Scientist: The starting design is a 92-residue minibinder against a Toprim domain-containing protein from Candidatus Aenigmatarchaeota archaeon.

Target: MVALRKRLGMVGEMLREIVAKLNDEDLIVVEGRRDIEALRSLGVTTNIKTLGSLKDVDIWELHGKHVVILTDFDEKGEKLYEKLRREFELSGAKVVESKRRAVEVLLALKKTKEVETLKSLAKELRWMK

Starting binder: EEEDEAEDELLDDLEELEEEFARRLELLMERAEEGPPDESFIRFVSMLERRVEAVLDFFREFLLQSDERGRELYNRYSELLERVRRFLREIQ

Computed backbone of the complex, before any changes:
């Protein structure tokens, strides 16, 4: 019995639901380009900005926008999340924390805290299909 | 039946995660006895709270509490969340 592949199948279904939820948002913020590549490989189509590209974002454009912040889930990434959340909310954005936490749980099941590791999971899901 | 076995293995992983979260809470409680919690410490405990909440949301979204094992594990996570919240009230 290929229990590991079956477990990845269940995780794959959870991941597809999370991707669909992320695609309902206006903006996703990540730490770097590798995170963008990971999310795109999963089928995320939402506008994604890195920390480096945020300075180019007009704060007027954030008012009323739904934003998910997907910095890594280690201590540094969580501190960055809190800083960005406060800044975006002051600009009138709605920061959707529940979707960030859903990603965190999925990564915890894979024993990791880095958003870019989603790319490895995406490869495994396509191979298993 | 293959989906039943896959759900059991997912529940195995979620049970292991519950035990890890519970152990982390115990370590945090021990650290709080060694000295007054600072803001960084309170944020760590709050992070654990949010992680436990997210697992409970997963149970509900994917109906993982549909059988006896899933319900029992859901209850364990719920109890853990209450312990974390009580601890947060004590240190804030």
């Amino acid at each position: 019995m290929v229990a590991l592949r079956k477990r990845l199948g269940m995780v794959g279904e959870m991941l597809r639901e999370i991707v669909a939820k992320l695609n309902d948002e206006d903006l996703i913020v990540v730490e770097g380009r590798r995170d963008i590549e990971a999310l795109r490989s999963l089928g995320v189509t939402t506008n994604i900005k890195t920390l480096g590209s945020l300075k180019d974002v007009d704060i007027w454009e954030l008012h009323g926008k739904h934003v998910v912040i997907l910095t890594d889930f280690d201590e540094k990434g969580e501190k960055l999340y809190e800083k960005l959340r406060r800044e975006f909310e002051l600009s009138g954005a709605k920061v959707v924390e529940s979707k960030r936490r859903a990603v965190e749980v999925l990564l915890a099941l894979k024993k990791t805290k880095e958003v870019e590791t989603l790319k490895s999971l995406a490869k495994e899901l396509r191979w298993m299909k | 039946e293959e989906e039943d076995e896959a759900e059991d293995e997912l529940l195995d992983d979620l049970e292991e995660l519950e035990e890890e979260f519970a152990r982390r809470l115990e370590l945090l409680m021990e650290r709080a006895e060694e000295g007054p919690p600072d803001e960084s410490f309170i944020r760590f405990v709050s992070m654990l709270e949010r992680r436990v909440e997210a697992v409970l949301d997963f149970f509900r979204e994917f109906l993982l509490q549909s059988d006896e094992r899933g319900r029992e594990l859901y209850n364990r996570y719920s109890e853990l969340l209450e312990r974390v919240r009580r601890f947060l009230r004590e240190i804030q």

How does it sit?

Colleague: Binder helix 2 lays Ala54, Val55, Phe58 and Phe62 across target Arg101, Val105, Ala102 and Met14, while helix 1 reaches target Met14, Ala108 and Leu109. All structures and binding changes here are computed predictions, not laboratory measurements. Each round is compared with the reference, the best design so far.

Scientist: Binder Glu61 pairs with target Lys21 but sits near the like-charged Glu17. True or false: E61Q would outperform the starting design.

Colleague: False, they are predicted to tie, so the reference stays. Gln61 only grazes both target residues, perhaps giving up an attraction and a repulsion that cancel.

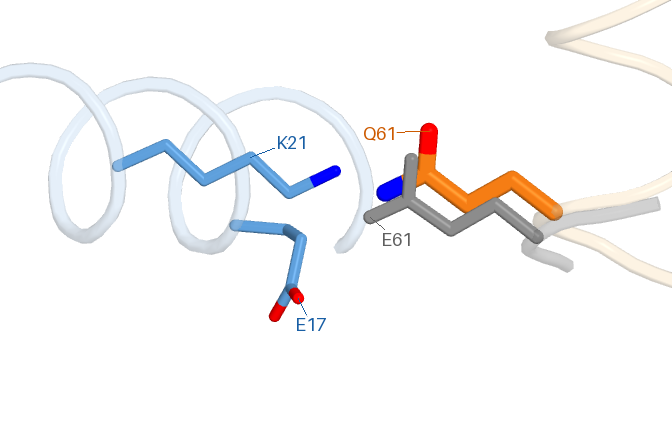
E61Q beside target Glu17 and Lys21, with the old side chain gray, the new one orange and target residues blue. These views use one predicted model apiece and draw its polar contacts as dashes; the text follows the consensus of the predictions, so the two can differ.

Scientist: Binder Asp13 brushes target Leu109, and Leu14 rests against it. Does D13Y with L14Y strengthen binding?

Colleague: No, predicted binding weakens sharply, and no reliable pose emerges. Two tyrosines may be too bulky here, though neither can be blamed individually.

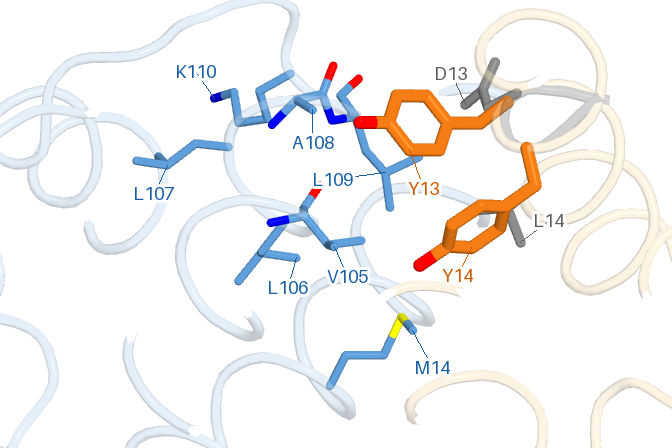
D13Y and L14Y laid onto the earlier pose, near target Met14, Val105 and Leu109.

Scientist: Binder Ala54 lies against target Arg101. Is the A54W version a better binder?

Colleague: No, it is predicted to be far poorer. Its placement becomes uncertain, suggesting that a large ring cannot fit where a methyl group sits.

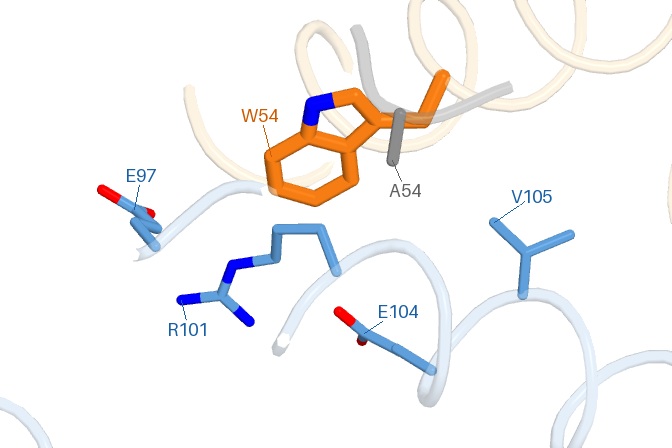
A54W with target Glu97, Arg101, Glu104 and Val105.

Scientist: Binder Met47 touches target Glu78, and binder Glu61 lies by target Glu17 and Lys21. Which way does M47R with E61R shift affinity?

Colleague: Upward in the prediction, making this the reference. Arg47 forms salt bridges with target Glu75 and Glu78, and Arg61 with target Glu17. Matching these acids probably outweighs the positive charges nearby, but either replacement could be responsible.

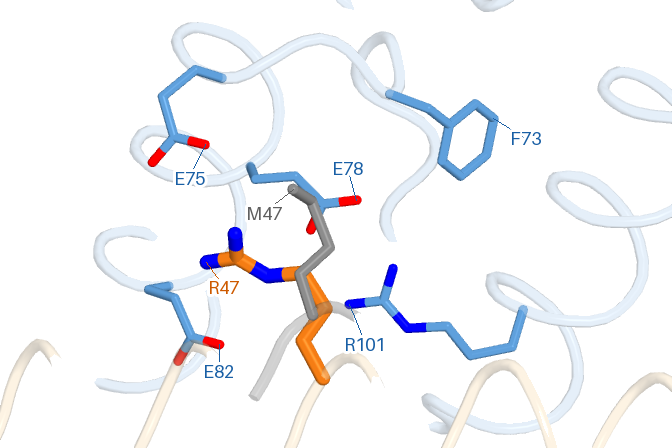
M47R among target Phe73, Glu75, Glu78 and Arg101.

Scientist: Binder Ala6 has no steady contact, while Phe62 meets target Glu13, Met14 and Glu17. What does A6E with F62W do to engagement?

Colleague: Weaker engagement is predicted. Glu6 skims target Leu8, Trp62 moves to target Met10, and binder Phe58 leaves target Val105. That rearrangement may be costly, though the cause is unresolved.

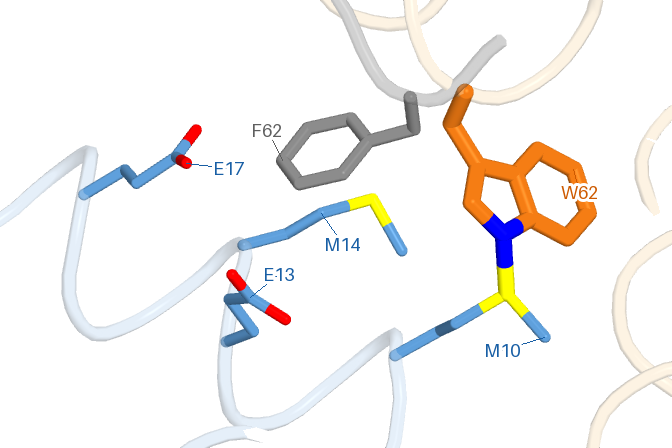
F62W with target Met10, Glu13, Met14 and Glu17.

Scientist: True or false: A54M, replacing the binder alanine against target Arg101, would outperform the reference.

Colleague: False, it is expected to underperform badly, with no dependable pose. Even a flexible side chain seems too large here.

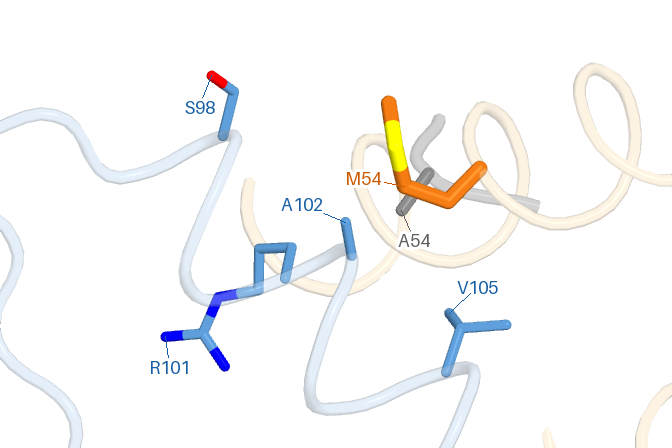
A54M with target Ser98, Arg101, Ala102 and Val105.

Scientist: Binder Arg51 bridges to target Glu78 and Glu104, and both it and Ala54 sit by target Arg101. Does R51D with A54S strengthen binding?

Colleague: No, modelled binding falls steeply, and the binder cannot be placed with confidence. Aspartate may be repelled by those glutamates, while serine's share is unknown.

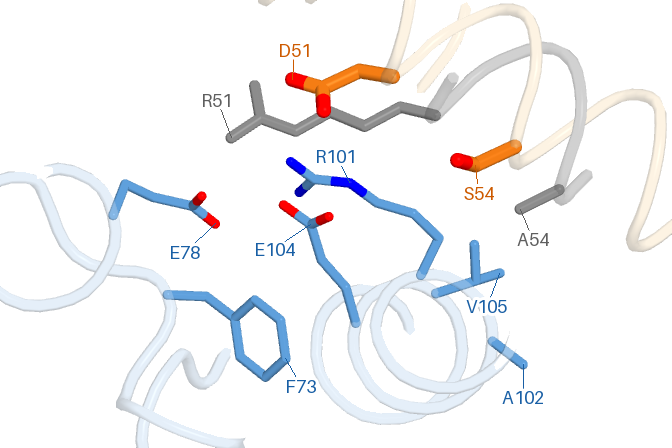
R51D and A54S near target Glu78, Arg101 and Glu104.

Scientist: Binder Arg50 pairs with target Glu97 and leans on Arg101, while binder Phe62 still meets target Glu13, Met14 and Glu17. Is the R50G, F62W version better?

Colleague: Yes, it is the better binder by prediction and becomes the reference. Gly50 hardly reaches target Arg101, Trp62 contacts target Met10, and binder Arg43 takes over the bridge to target Glu97. Since F62W also appears in a losing pair, relief of arginine crowding is a plausible but unproven explanation.

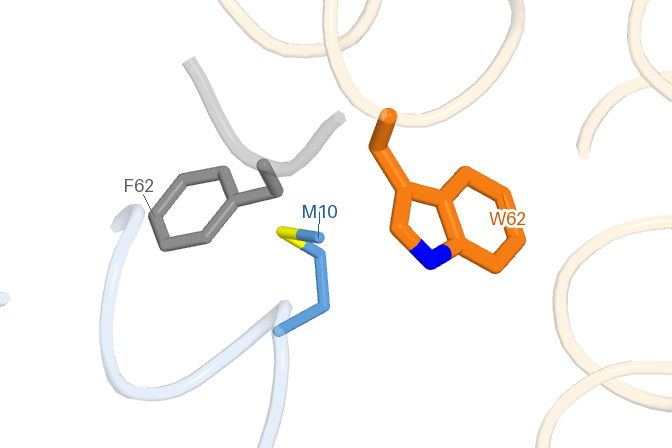
F62W beside target Met10, with the old binder laid onto the new pose.

Scientist: Binder Ala54 now touches target Arg101 and Val105. Which way does A54M shift affinity in this setting?

Colleague: Far downward, as predicted here. Met54 contacts target Arg101, Ala102 and Val105, but binder Arg43 loses its packing against target Glu82 and Arg85. The extra bulk may lever the helix out of position.

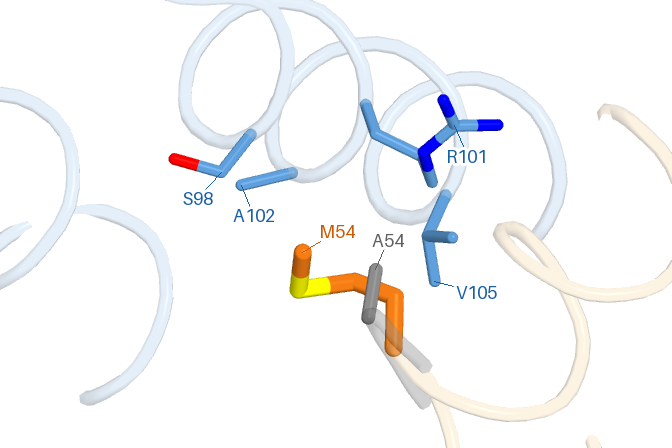
A54M among target Ser98, Arg101, Ala102 and Val105.

Scientist: Binder Arg51 pairs with target Glu104, close to the positive Arg101. What does R51V do to engagement?

Colleague: Stronger engagement is predicted, so this replacement joins the reference. The pose shifts, and Val51 nestles against target Arg101, Glu104 and Val105. Binder Arg47 picks up the bridge to target Glu104 and a hydrogen bond to the Phe73 backbone. A compact nonpolar group probably fits better while removing a repulsion.

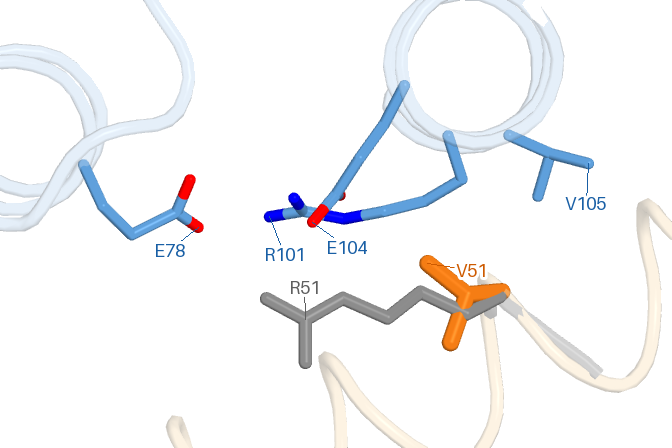
R51V with target Glu78, Arg101, Glu104 and Val105.

Scientist: Binder Phe58 sits among target Met14, Ile18, Ala102 and Val105, and binder Arg61 pairs with target Glu17. True or false: F58G with R61H would outperform the reference.

Colleague: False, the computed result is a tie, and the reference stays. Gly58 just grazes target Met14, and His61 has no steady partner. In the shifted pose, binder Phe59 reaches target Met14 and Leu109, possibly standing in for the lost ring.

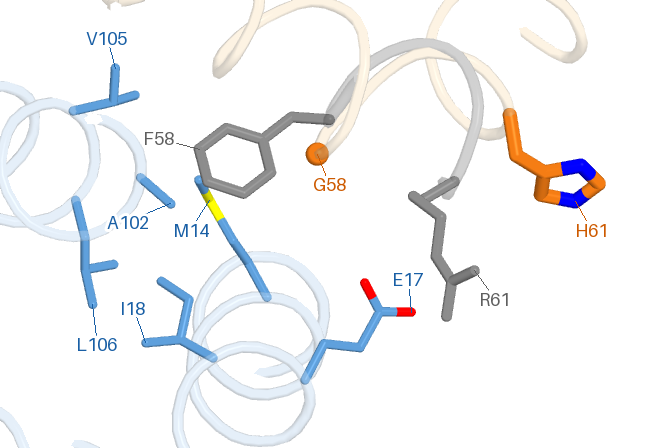
F58G and R61H near target Met14, Glu17, Ile18 and Val105.

Scientist: Binder Leu17 brushes target Ala108 and Leu109. Binder Arg47 holds target Glu78, Glu104 and the Phe73 backbone. Does L17I with R47E strengthen binding?

Colleague: No, predicted binding is much weaker, without a trustworthy pose. Putting a negative charge between target acids is the likelier cause, though this pair cannot establish that.

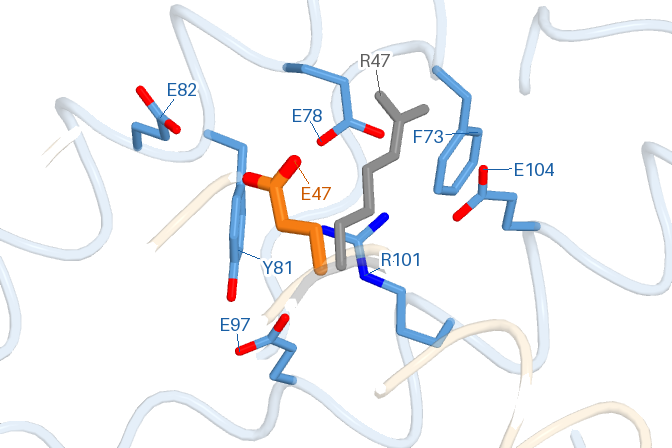
R47E among target Phe73, Glu78, Arg101 and Glu104.

Scientist: Binder Arg43 bridges to target Glu82 and Glu97, and binder Ala54 rests on target Arg101. Is the R43N, A54G version better?

Colleague: No, it is modelled as far poorer. Asn43 only skims target Glu82 and Arg86, and Gly54 scarcely meets target Val105. Lost salt bridges, lost packing and glycine's tendency to loosen helices could all contribute.

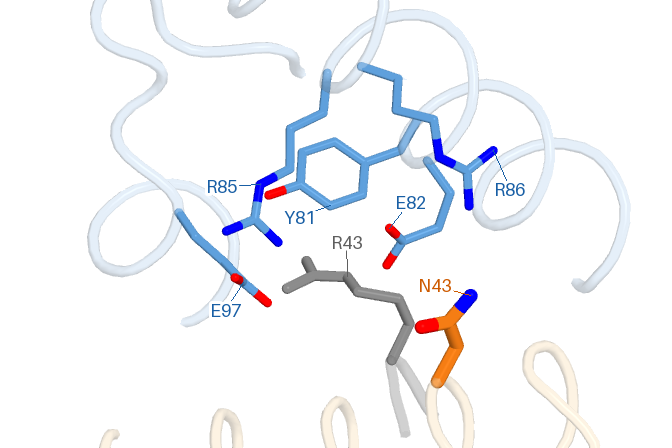
R43N with target Glu82, Arg85, Arg86 and Glu97.

Scientist: Which way does R47V alone shift affinity, given that arginine's links to target Phe73, Glu78 and Glu104?

Colleague: Downward; affinity is expected to drop. Val47 keeps only the contact with target Arg101, and the pose shifts. This suggests that arginine's reach and charge matter here.

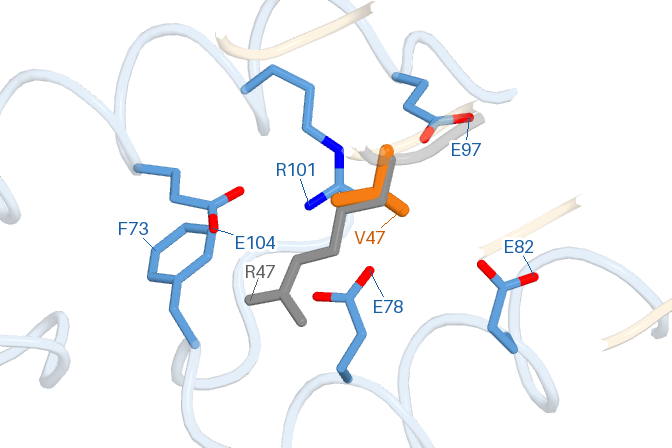
R47V near target Phe73, Glu78, Arg101 and Glu104.

Scientist: Binder Glu7 touches target Met10, and binder Leu14 touches target Leu109. What does E7R with L14F do to engagement?

Colleague: Essentially no change is predicted, so neither is kept. Both new side chains retain the same partners, suggesting some tolerance along helix 1.

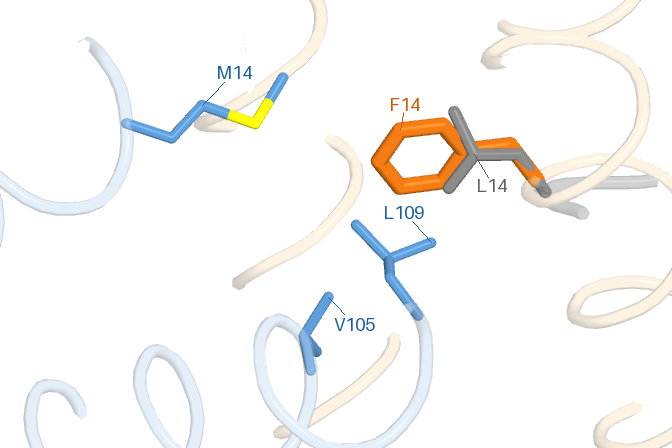
L14F with target Met14, Val105 and Leu109.

Scientist: Binder Ser46 makes no lasting target contact. True or false: S46R would outperform the reference.

Colleague: False, a tie is predicted. Arg46 finds no partner either, so added positive charge apparently needs an acid within reach.

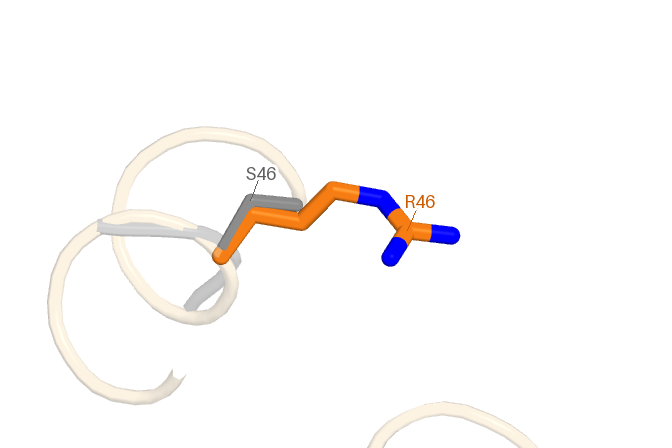
S46R, with no target residue close enough to draw.

Scientist: Binder Arg43 pairs with target Glu82 and Glu97, and binder Arg47 with target Glu78 and Glu104. Does R43A with R47E strengthen binding?

Colleague: No, computed binding weakens greatly. Ala43 still touches target Glu82, but those salt bridges vanish, and Glu47 sits close to target Glu78 and Glu82. Repulsion probably compounds the lost attraction.

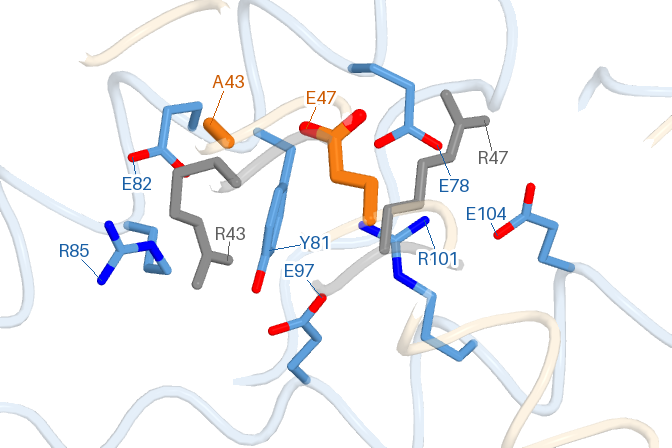
R47E and R43A among target Glu78, Glu82, Glu97 and Glu104.

Scientist: Binder Arg43 has those same bridges, and Trp62 lies on target Glu13 and Met14. Is the R43F, W62F version better?

Colleague: No, they are predicted to be on par. Phe43 lies against target Glu78, Tyr81 and Glu82, while binder Phe62 covers target Met10, Glu13 and Met14. Ring packing, along with a new bridge from binder Glu39 to target Arg86, may offset the lost charge pairs.

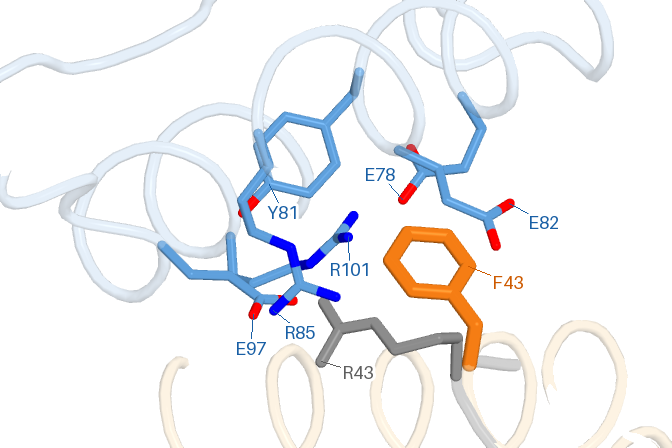
R43F with target Glu78, Tyr81, Glu82 and Glu97.

Scientist: Which design is best overall?

Colleague: The one carrying M47R, R50G, R51V, E61R and F62W. It is predicted to bind far better than the start, with a confidently modelled interface.

Final binder: EEEDEAEDELLDDLEELEEEFARRLELLMERAEEGPPDESFIRFVSRLEGVVEAVLDFFRRWLLQSDERGRELYNRYSELLERVRRFLREIQ

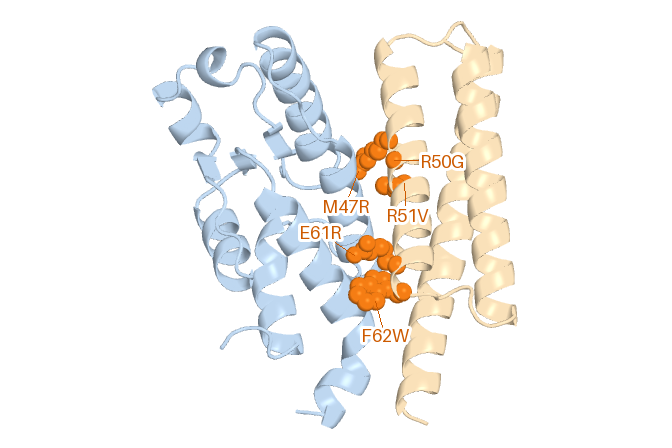
The final complex, with the target pale blue, the binder pale orange and side chains that differ from the start as orange spheres.

Scientist: What does this target want from a binder?

Colleague: The predictions favor an interface carried by binder helix 2. At position 47 they favor arginine, reaching target Glu78, Glu104 and the Phe73 backbone. At binder position 43, arginine pairs with target Glu82 and Glu97, though an aromatic ring may also serve. Facing target Arg101 and Val105, they favor compact nonpolar side chains, binder Val51 and Ala54, possibly helped by removing the arginine at 50.

Further along, binder Phe58 and Trp62 cover the patch around target Met14, and binder Arg61 pairs with target Glu17, but this end appears more forgiving. The predictions argue most clearly against bulk at binder position 54. They also disfavor acids at 47 or 51 and tyrosines at both 13 and 14, although that evidence comes from paired replacements.